# A minibinder for a WXG100 family protein

The target is a WXG100 family type VII secretion target from Planctomycetota.

Target sequence: MHFQMDVTPAVSPPAAAPAAVPDPNAETNALLRQLLEVQREHLAYMRAVHDANARWRAFVARWQEEFPELAASCREAVPLLERSYGALIAELGEYLRQQGAGALDNDFSLQEFLDRFGMRLAQLGTILNLVAPLAEAAGSQGEAS

Starting binder: SPDEERDERIIDRLQERFDREDEPLGEELLAQIGGGDDSEAFAEQFQVEVDRARRQMRGIMRRILRDVRNS

Computed backbone of the complex, before any changes:
């Protein structure tokens, strides 16, 4: 196996109009650099996800130490929130079934629907998704005791 | 299909409302947490959970609208 040592200075613009045949080692090195850059970006992304998860876990741990009653309350709240969210979905489905297939075809009925259900559906879903991980963390610590 | 396109337009209107309502919710919750590293960690997670809730809402609404049409 032969190594070709080229100690070449870095040049910002590539040399214009080389008269020679393309160097296959230069093309291979360029592709390898591109591959390494993609792998570096992948690693940075995975590290960012890992670091965000670590910050979240540290926040939950501090929060549970400072507010232990709230962590227990989150664990009790999850099944109630899940039932409330399920009940909201059932109420929404029944409302649409009673109004019929054309219930949302006109602008007034659509706006009334959005006003009646839109905020509840959005906020309850988001709150449940926030509370459930906190309840899981609290349950894990409770089990350890 | 025309029915699916109609349903997606309804769901898009609901998502616009969803996005509008979640921004003030996030700001209010951040105010309760305070500043510093905890506020940053919460803001990152809040965005993740909002995105997930948005996808859940869209899926649920597709199912409901389809079920109503078929009943």
């Amino acid at each position: 196996m032969h190594f070709q040592m080229d100690v070449t200075p870095a040049v910002s613009p590539p040399a214009a109009a080389p008269a020679a045949v393309p160097d296959p080692n230069a093309e291979t090195n360029a592709l390898l650099r591109q591959l390494l850059e993609v792998q570096r970006e992948h690693l940075a992304y995975m590290r960012a996800v890992h670091d965000a998860n670590a910050r979240w876990r540290a926040f939950v741990a501090r929060w549970q130490e400072e507010f232990p009653e709230l962590a227990a309350s989150c664990r009790e709240a999850v099944p109630l929130l899940e039932r409330s969210y399920g009940a909201l979905i059932a109420e929404l489905g029944e409302y649409l079934r009673q109004q019929g297939a054309g219930a949302l075809d006109n602008d007034f009925s659509l706006q009334e629907f959005l006003d009646r259900f839109g905020m509840r559906l959005a906020q309850l879903g988001t709150i449940l998704n926030l509370v459930a991980p906190l309840a899981e963390a609290a349950g894990s610590q409770g089990e350890a005791s | 299909s025309p029915d699916e396109e109609r349903d997606e337009r309804i769901i898009d209107r609901l998502q616009e409302r969803f996005d509008r309502e979640d921004e003030p919710l996030g700001e209010e919750l951040l105010a309760q947490i305070g500043g510093g590293d905890d506020s940053e960690a919460f803001a990152e997670q809040f965005q993740v959970e909002v995105d997930r809730a948005r996808r859940q809402m869209r899926g649920i609404m597709r199912r409901i609208l389809r079920d109503v049409r078929n009943s």

All structures and binding effects described here are predicted, not measured.

## The first helix and its neighbours

The L25M+F46L variant is predicted to lose much of the starting binder's affinity. Binder F46, on the second helix, originally rests against target T126 and L130, while binder L25, on the first, only grazes target T126 and I127. The variant cannot be placed reliably, but leucine may be too small to replace the aromatic ring. The starting design remains the incumbent.

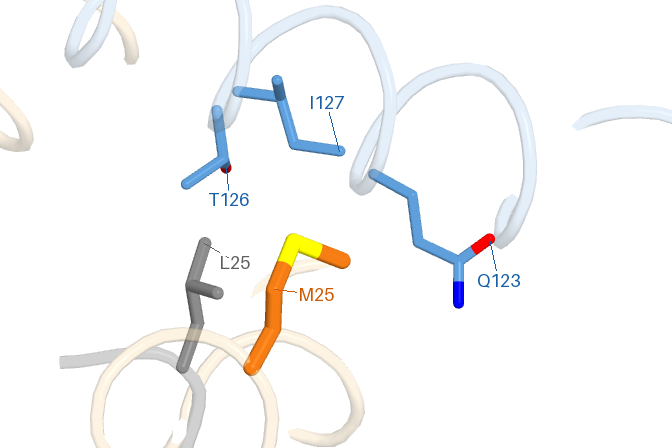
L25M beside target Q123, T126 and I127, with the old side chain gray, the new one orange and target residues blue. Dashes in these pictures mark polar contacts in a single prediction; the text goes by what most predictions agree on, which may be fewer bonds.

Between the incumbent and L14I+F18D, the incumbent is by far the better predicted binder. Its L14 sits against target L114 and L121, and its F18 against target A122. No dependable complex emerges for the variant, plausibly because it puts a charge and a differently branched side chain on this nonpolar patch.

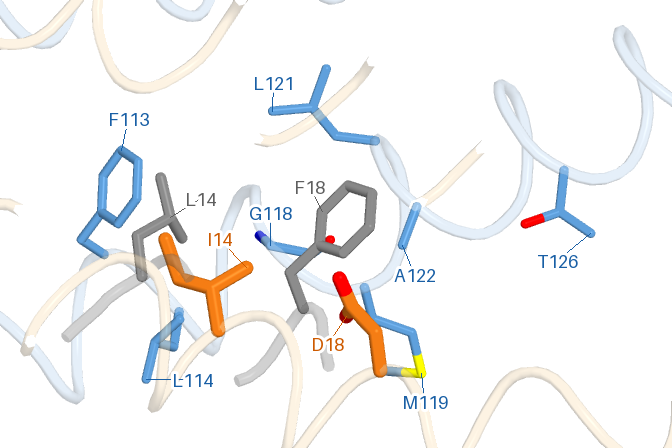
L14I+F18D near target L114, L121 and A122.

With R6A+F18W+F42Y, the binder is expected to bind far worse. Alanine cannot keep the salt bridge from binder R6 to target D105 or its hydrogen bond to the target A101 backbone. The other mutations enlarge aromatic side chains beside target A122, W56 and L130. With no trustworthy placement, lost pairing and crowding are both possible causes.

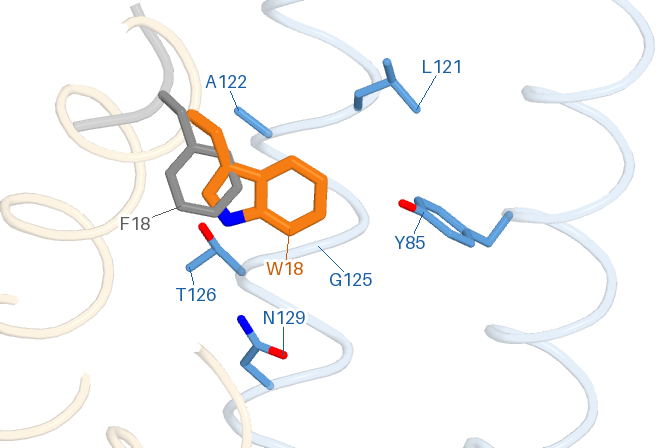
F18W with target L121, A122, G125 and T126.

I33V+Q45R renders the binder more potent in the model and becomes the incumbent. Binder R45 keeps the contact glutamine makes with target W56 and also reaches target P133, while binder V33 touches target F59 more lightly than isoleucine. Farther away, binder V68 picks up target A101. Arginine's long side chain suits an aromatic neighbour and may explain the gain, though neither mutation is tested alone.

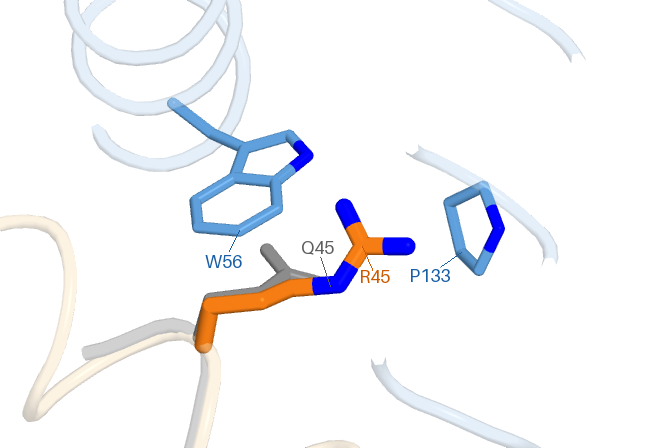
Q45R with target W56 and P133.

## Both helices along target L110 to L130

The R13M+R52L+L65Y form is predicted to grip the target far less tightly. In the incumbent, R13 lies against target L110, R52 against target N129, and L65 just reaches target L96 and L104. Removing two charges and adding a bulky ring leaves no reliable binding geometry, so the cause is unresolved.

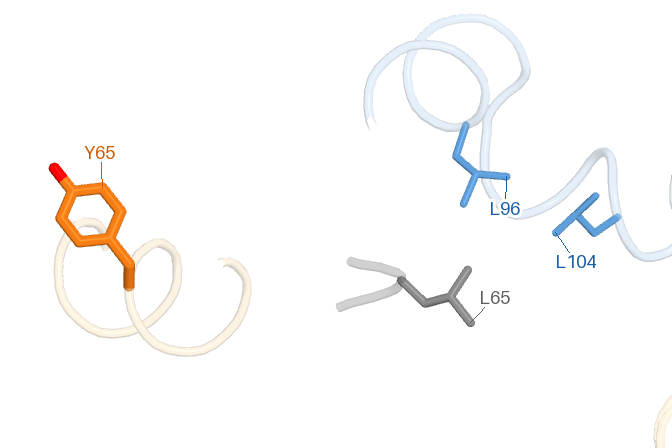
L65Y laid onto the earlier design's pose, beside target L96 and L104.

The R52N+M57L variant is expected to lose a great deal of affinity. The shorter binder N52 only brushes target N129, where arginine makes fuller contact. Binder L57 settles against target L121, while binder M61 loses target F113. Reduced reach toward target N129 is one possible cause, and the new leucine contact evidently does not rescue the pair.

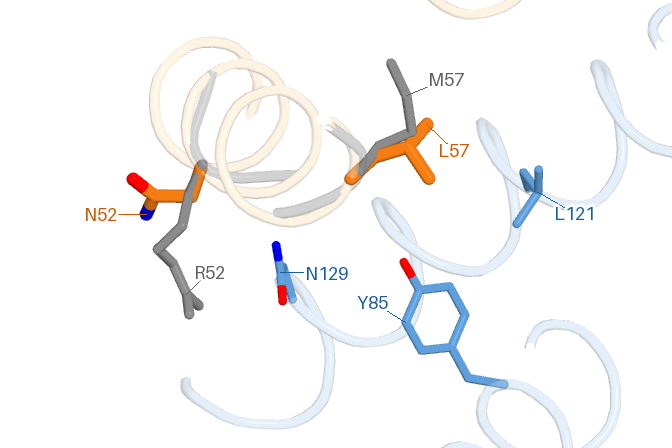
R52N+M57L with target Y85, L121 and N129.

Against D38G+E44D+F46N, the incumbent is the much stronger predicted binder. Its D38 touches target F59 and pairs with target R62, its E44 touches target A52 and pairs with target R55, and its F46 covers target T126 and L130. The variant has no convincing placement. A second loss involving binder F46 suggests that the ring matters, although removing the salt bridge to target R62 could also contribute.

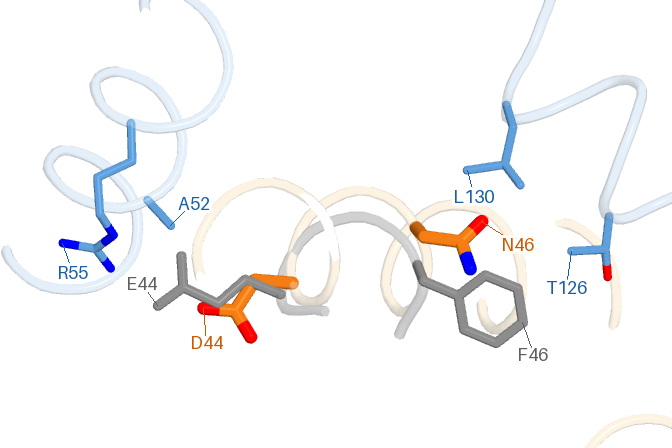
E44D+F46N laid onto the earlier design's pose, with target A52, R55, T126 and L130.

If D22A+A53S is made, the binder is predicted to bind better, and both mutations carry forward. Binder A22 gives up aspartate's hydrogen bond to target T126 and lightly touches target A122. Binder S53 fits against target T126 and bonds to its backbone, where alanine makes only glancing contact. The benefit could come from this bond or from removing a carboxylate that is costly to shield from water.

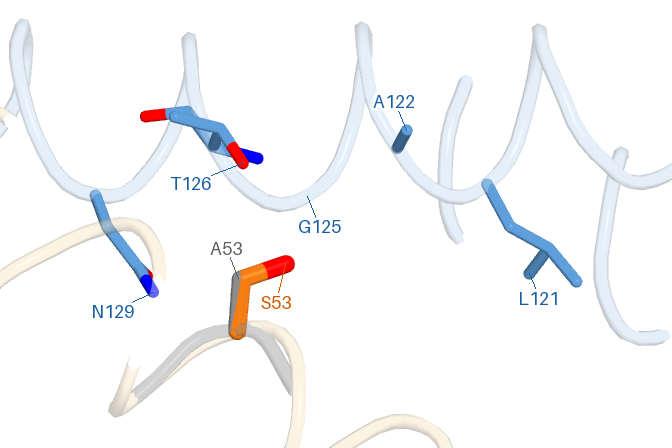
A53S with target G125, T126 and N129.

L14Y+E21V leaves the binder far less potent in the prediction. Binder L14 nestles among target F113, L114 and L121, and binder E21 lies along target M119. The variant finds no dependable position. Tyrosine may be too large and polar for the leucine's site, and valine too short to replace glutamate.

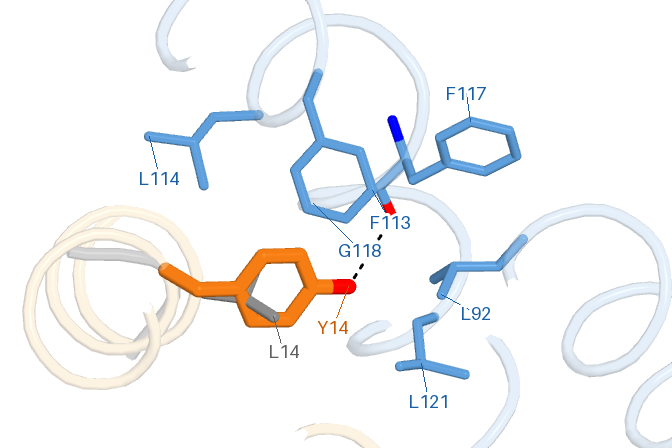
L14Y among target F113, L114 and L121.

## The second helix around target N129

The Q56S+I60V form has a much weaker modelled grip. Binder S56 loses glutamine's hydrogen bond to target N129, and binder V60 keeps target I89 but loses Y85. The contact of binder R52 with target N129 and the bond from binder S53 to target T126 also disappear. Shortening both side chains seems to loosen this whole stretch.

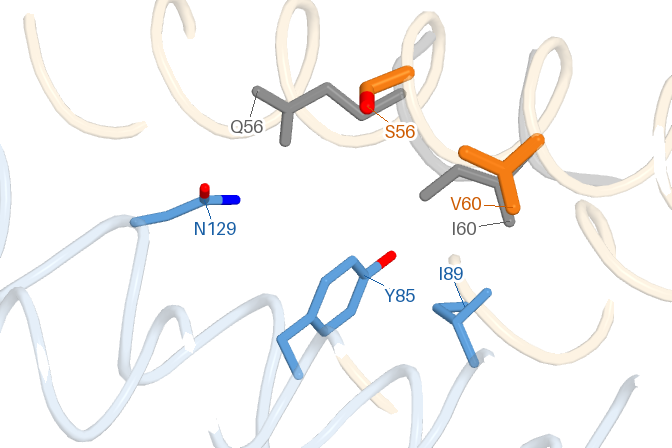
Q56S+I60V with target Y85, I89 and N129.

The A41F+E49R variant is predicted to lose affinity heavily. Binder F41 contacts target A52, R55 and W56 instead of R55 and F59, and binder R49 keeps target N129 but trades L130 for P133. Binder L29 and F42 gain contacts with target L130 and W56, respectively. However, binder E44 loses its salt bridge, R52 its contact with target N129, and binder S53 its hydrogen bond. The larger side chains may unsettle the fit around target N129 despite the added packing.

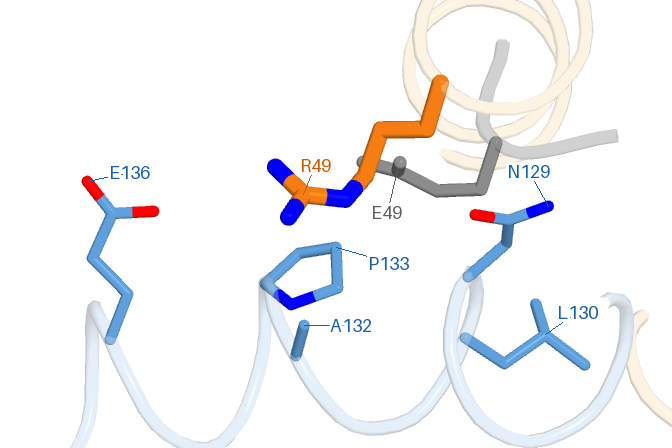
E49R with target N129, L130 and P133.

## The hydrophobic face around target F113 and L114

Of the incumbent and R13F+L14Y, the model strongly favors the incumbent. Its R13 and L14 together cover target L110, F113, L114 and L121. The variant docks differently: binder F13 has no stable partner, and binder Y14 hydrogen-bonds to target N29 and lies against target L32, R33 and L36. This again suggests that tyrosine fits the original site poorly.

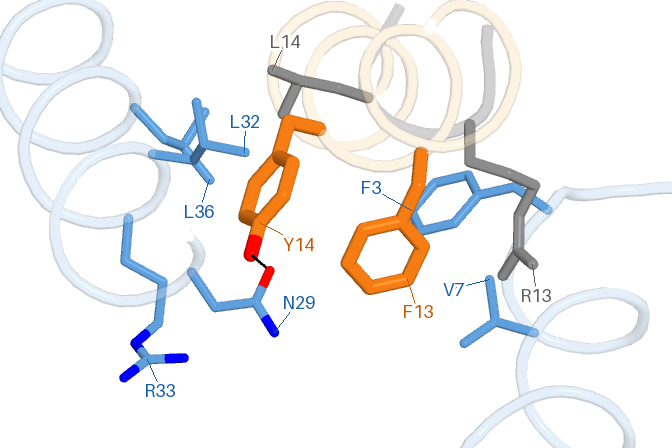
R13F+L14Y with target N29, L32, R33 and L36, the old binder laid onto the new pose.

With E5A+S53A+M61V, the binder is expected to bind better, making this the new incumbent. Binder position 5 has no lasting target contact before or after. Binder A53 gives up the bond to target T126 and sits on target G125, while binder V61 loses target F113 and only skims L92. Meanwhile, binder V50, M57 and I64 gain contacts with target T126, L121 and L96, respectively. Smaller side chains may let the helix seat more closely, and the serine's hydrogen bond is evidently dispensable.

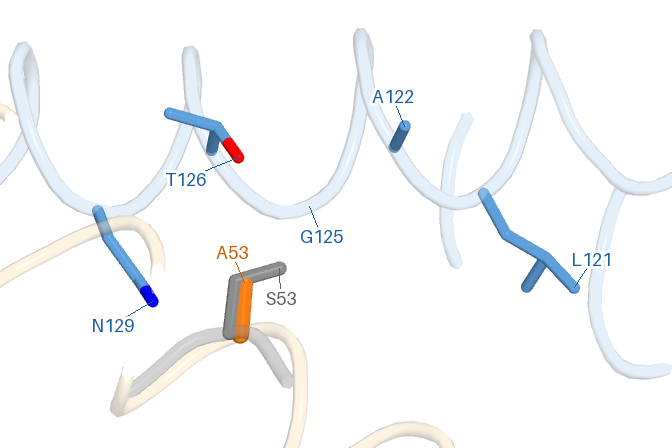
S53A with target G125, T126 and N129.

I10R+R13E makes the binder far less potent by prediction. Binder I10 normally meets target L104, and binder R13 lies across target L110 and L114. No reliable complex results. These leucines probably favor a hydrocarbon surface, which isoleucine and the long stem of binder R13 supply, over newly positioned charges.

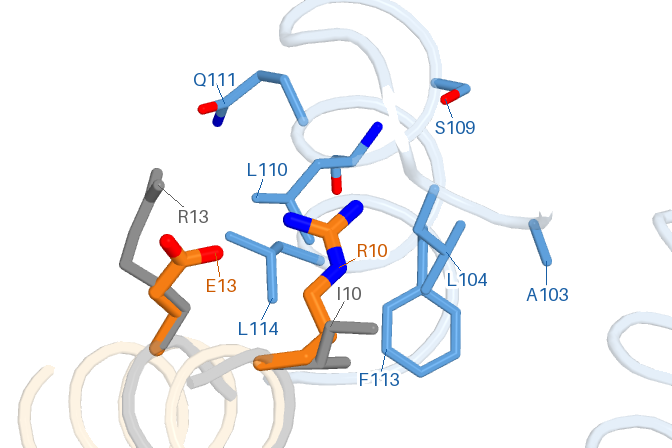
I10R+R13E laid onto the earlier design's pose, with target L104, L110 and L114.

## Polar contacts and the edges of the interface

The E49N+Q56Y form is computed to hold the target far less tightly. Binder E49 lies against target N129 and L130 and bonds to N129 through its backbone, while binder Q56 also hydrogen-bonds to that asparagine. The variant's placement is uncertain, but shortening one partner and enlarging the other plausibly disrupts this arrangement.

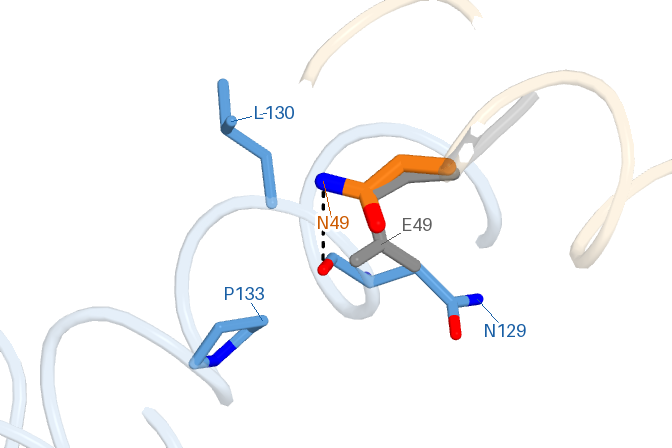
E49N with target N129, L130 and P133.

The R17H+V33I+I64W variant suffers a large predicted loss of affinity. Binder R17 lies on target L114 and forms a salt bridge with D115, binder V33 meets target F59, and binder I64 fits against target L92, G93 and L96. The variant cannot be docked with confidence. Since the starting binder accommodates I33, the likelier causes are histidine's lack of reach and charge or tryptophan's bulk.

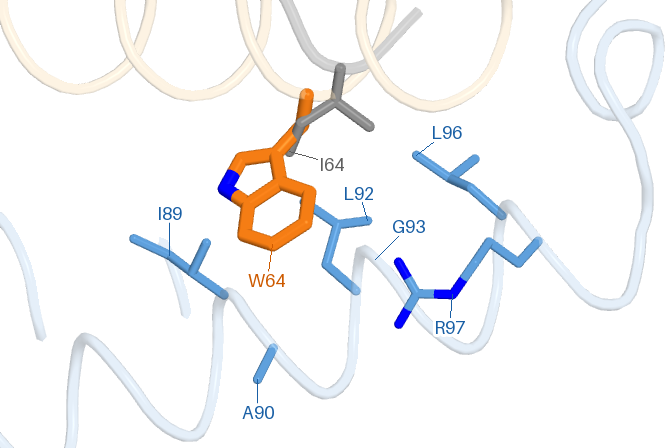
I64W with target L92, G93 and L96.

Between the incumbent and P24K+E44P, the better predicted binder is the variant, which is kept. Binder position 24 makes no persistent target contact in either form. Binder P44 gives up the salt bridge to target R55 and rests on target A52, which does not readily explain the gain. Removing a proline from the first helix may steady it, and proline may be tolerated early in the second, but the two effects are not separated.

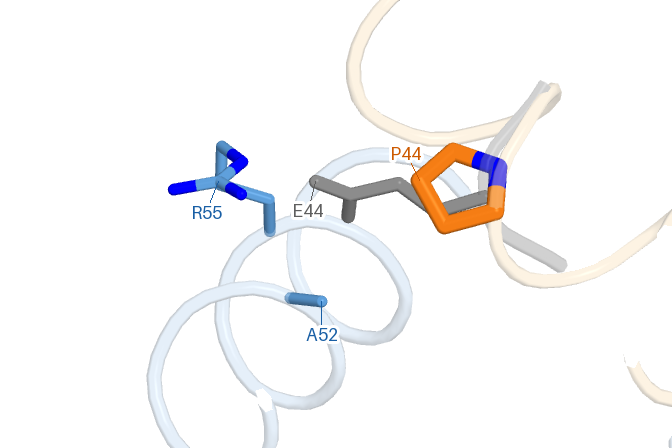
E44P with target A52 and R55.

## The whole interface

The best design carries E5A+D22A+P24K+I33V+E44P+Q45R+M61V. It is predicted to bind far better than the starting binder, with a confidently modelled interface.

Final binder: SPDEARDERIIDRLQERFDREAEKLGEELLAQVGGGDDSEAFAPRFQVEVDRARRQMRGIVRRILRDVRNS

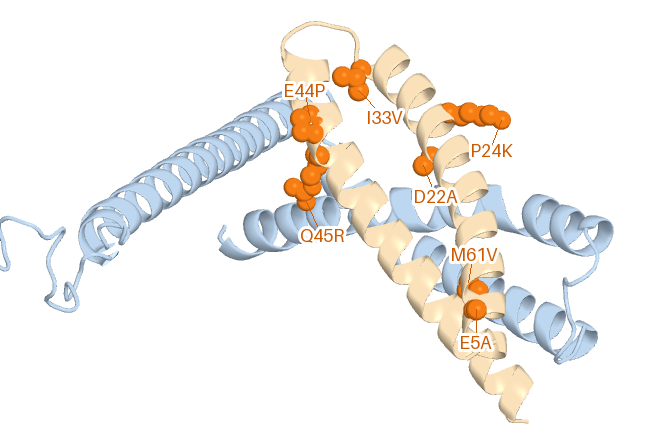
The final complex, with the target pale blue, the binder pale orange and side chains that differ from the start as orange spheres.

The predictions favor two helices presenting a closely fitted nonpolar face, although every variant combines mutations, so preferences at single positions are inferences. On the first helix, binder I10, L14 and F18 cover target L104, F113, L114, L121 and A122, helped by the stem of binder R13. On the second, binder F46 supplies a ring for target T126 and L130, and aliphatic binder I60, I64 and V68 follow the target helix from Y85 to R97. Small residues suit binder positions 22 and 53, and valine suffices at 61.

Around that face, the predictions favor polar side chains with enough reach: binder E49, R52 and Q56 around target N129, and binder R45 against target W56. Binder R6, R17 and D38 retain salt bridges to target D105, D115 and R62, respectively, whereas the bridge to target R55 can be spared. The changes to avoid are new charges at binder positions 10 and 18, large aromatics at 14, 41 and 64, a smaller residue at 46, and shortening the side chains that surround target N129.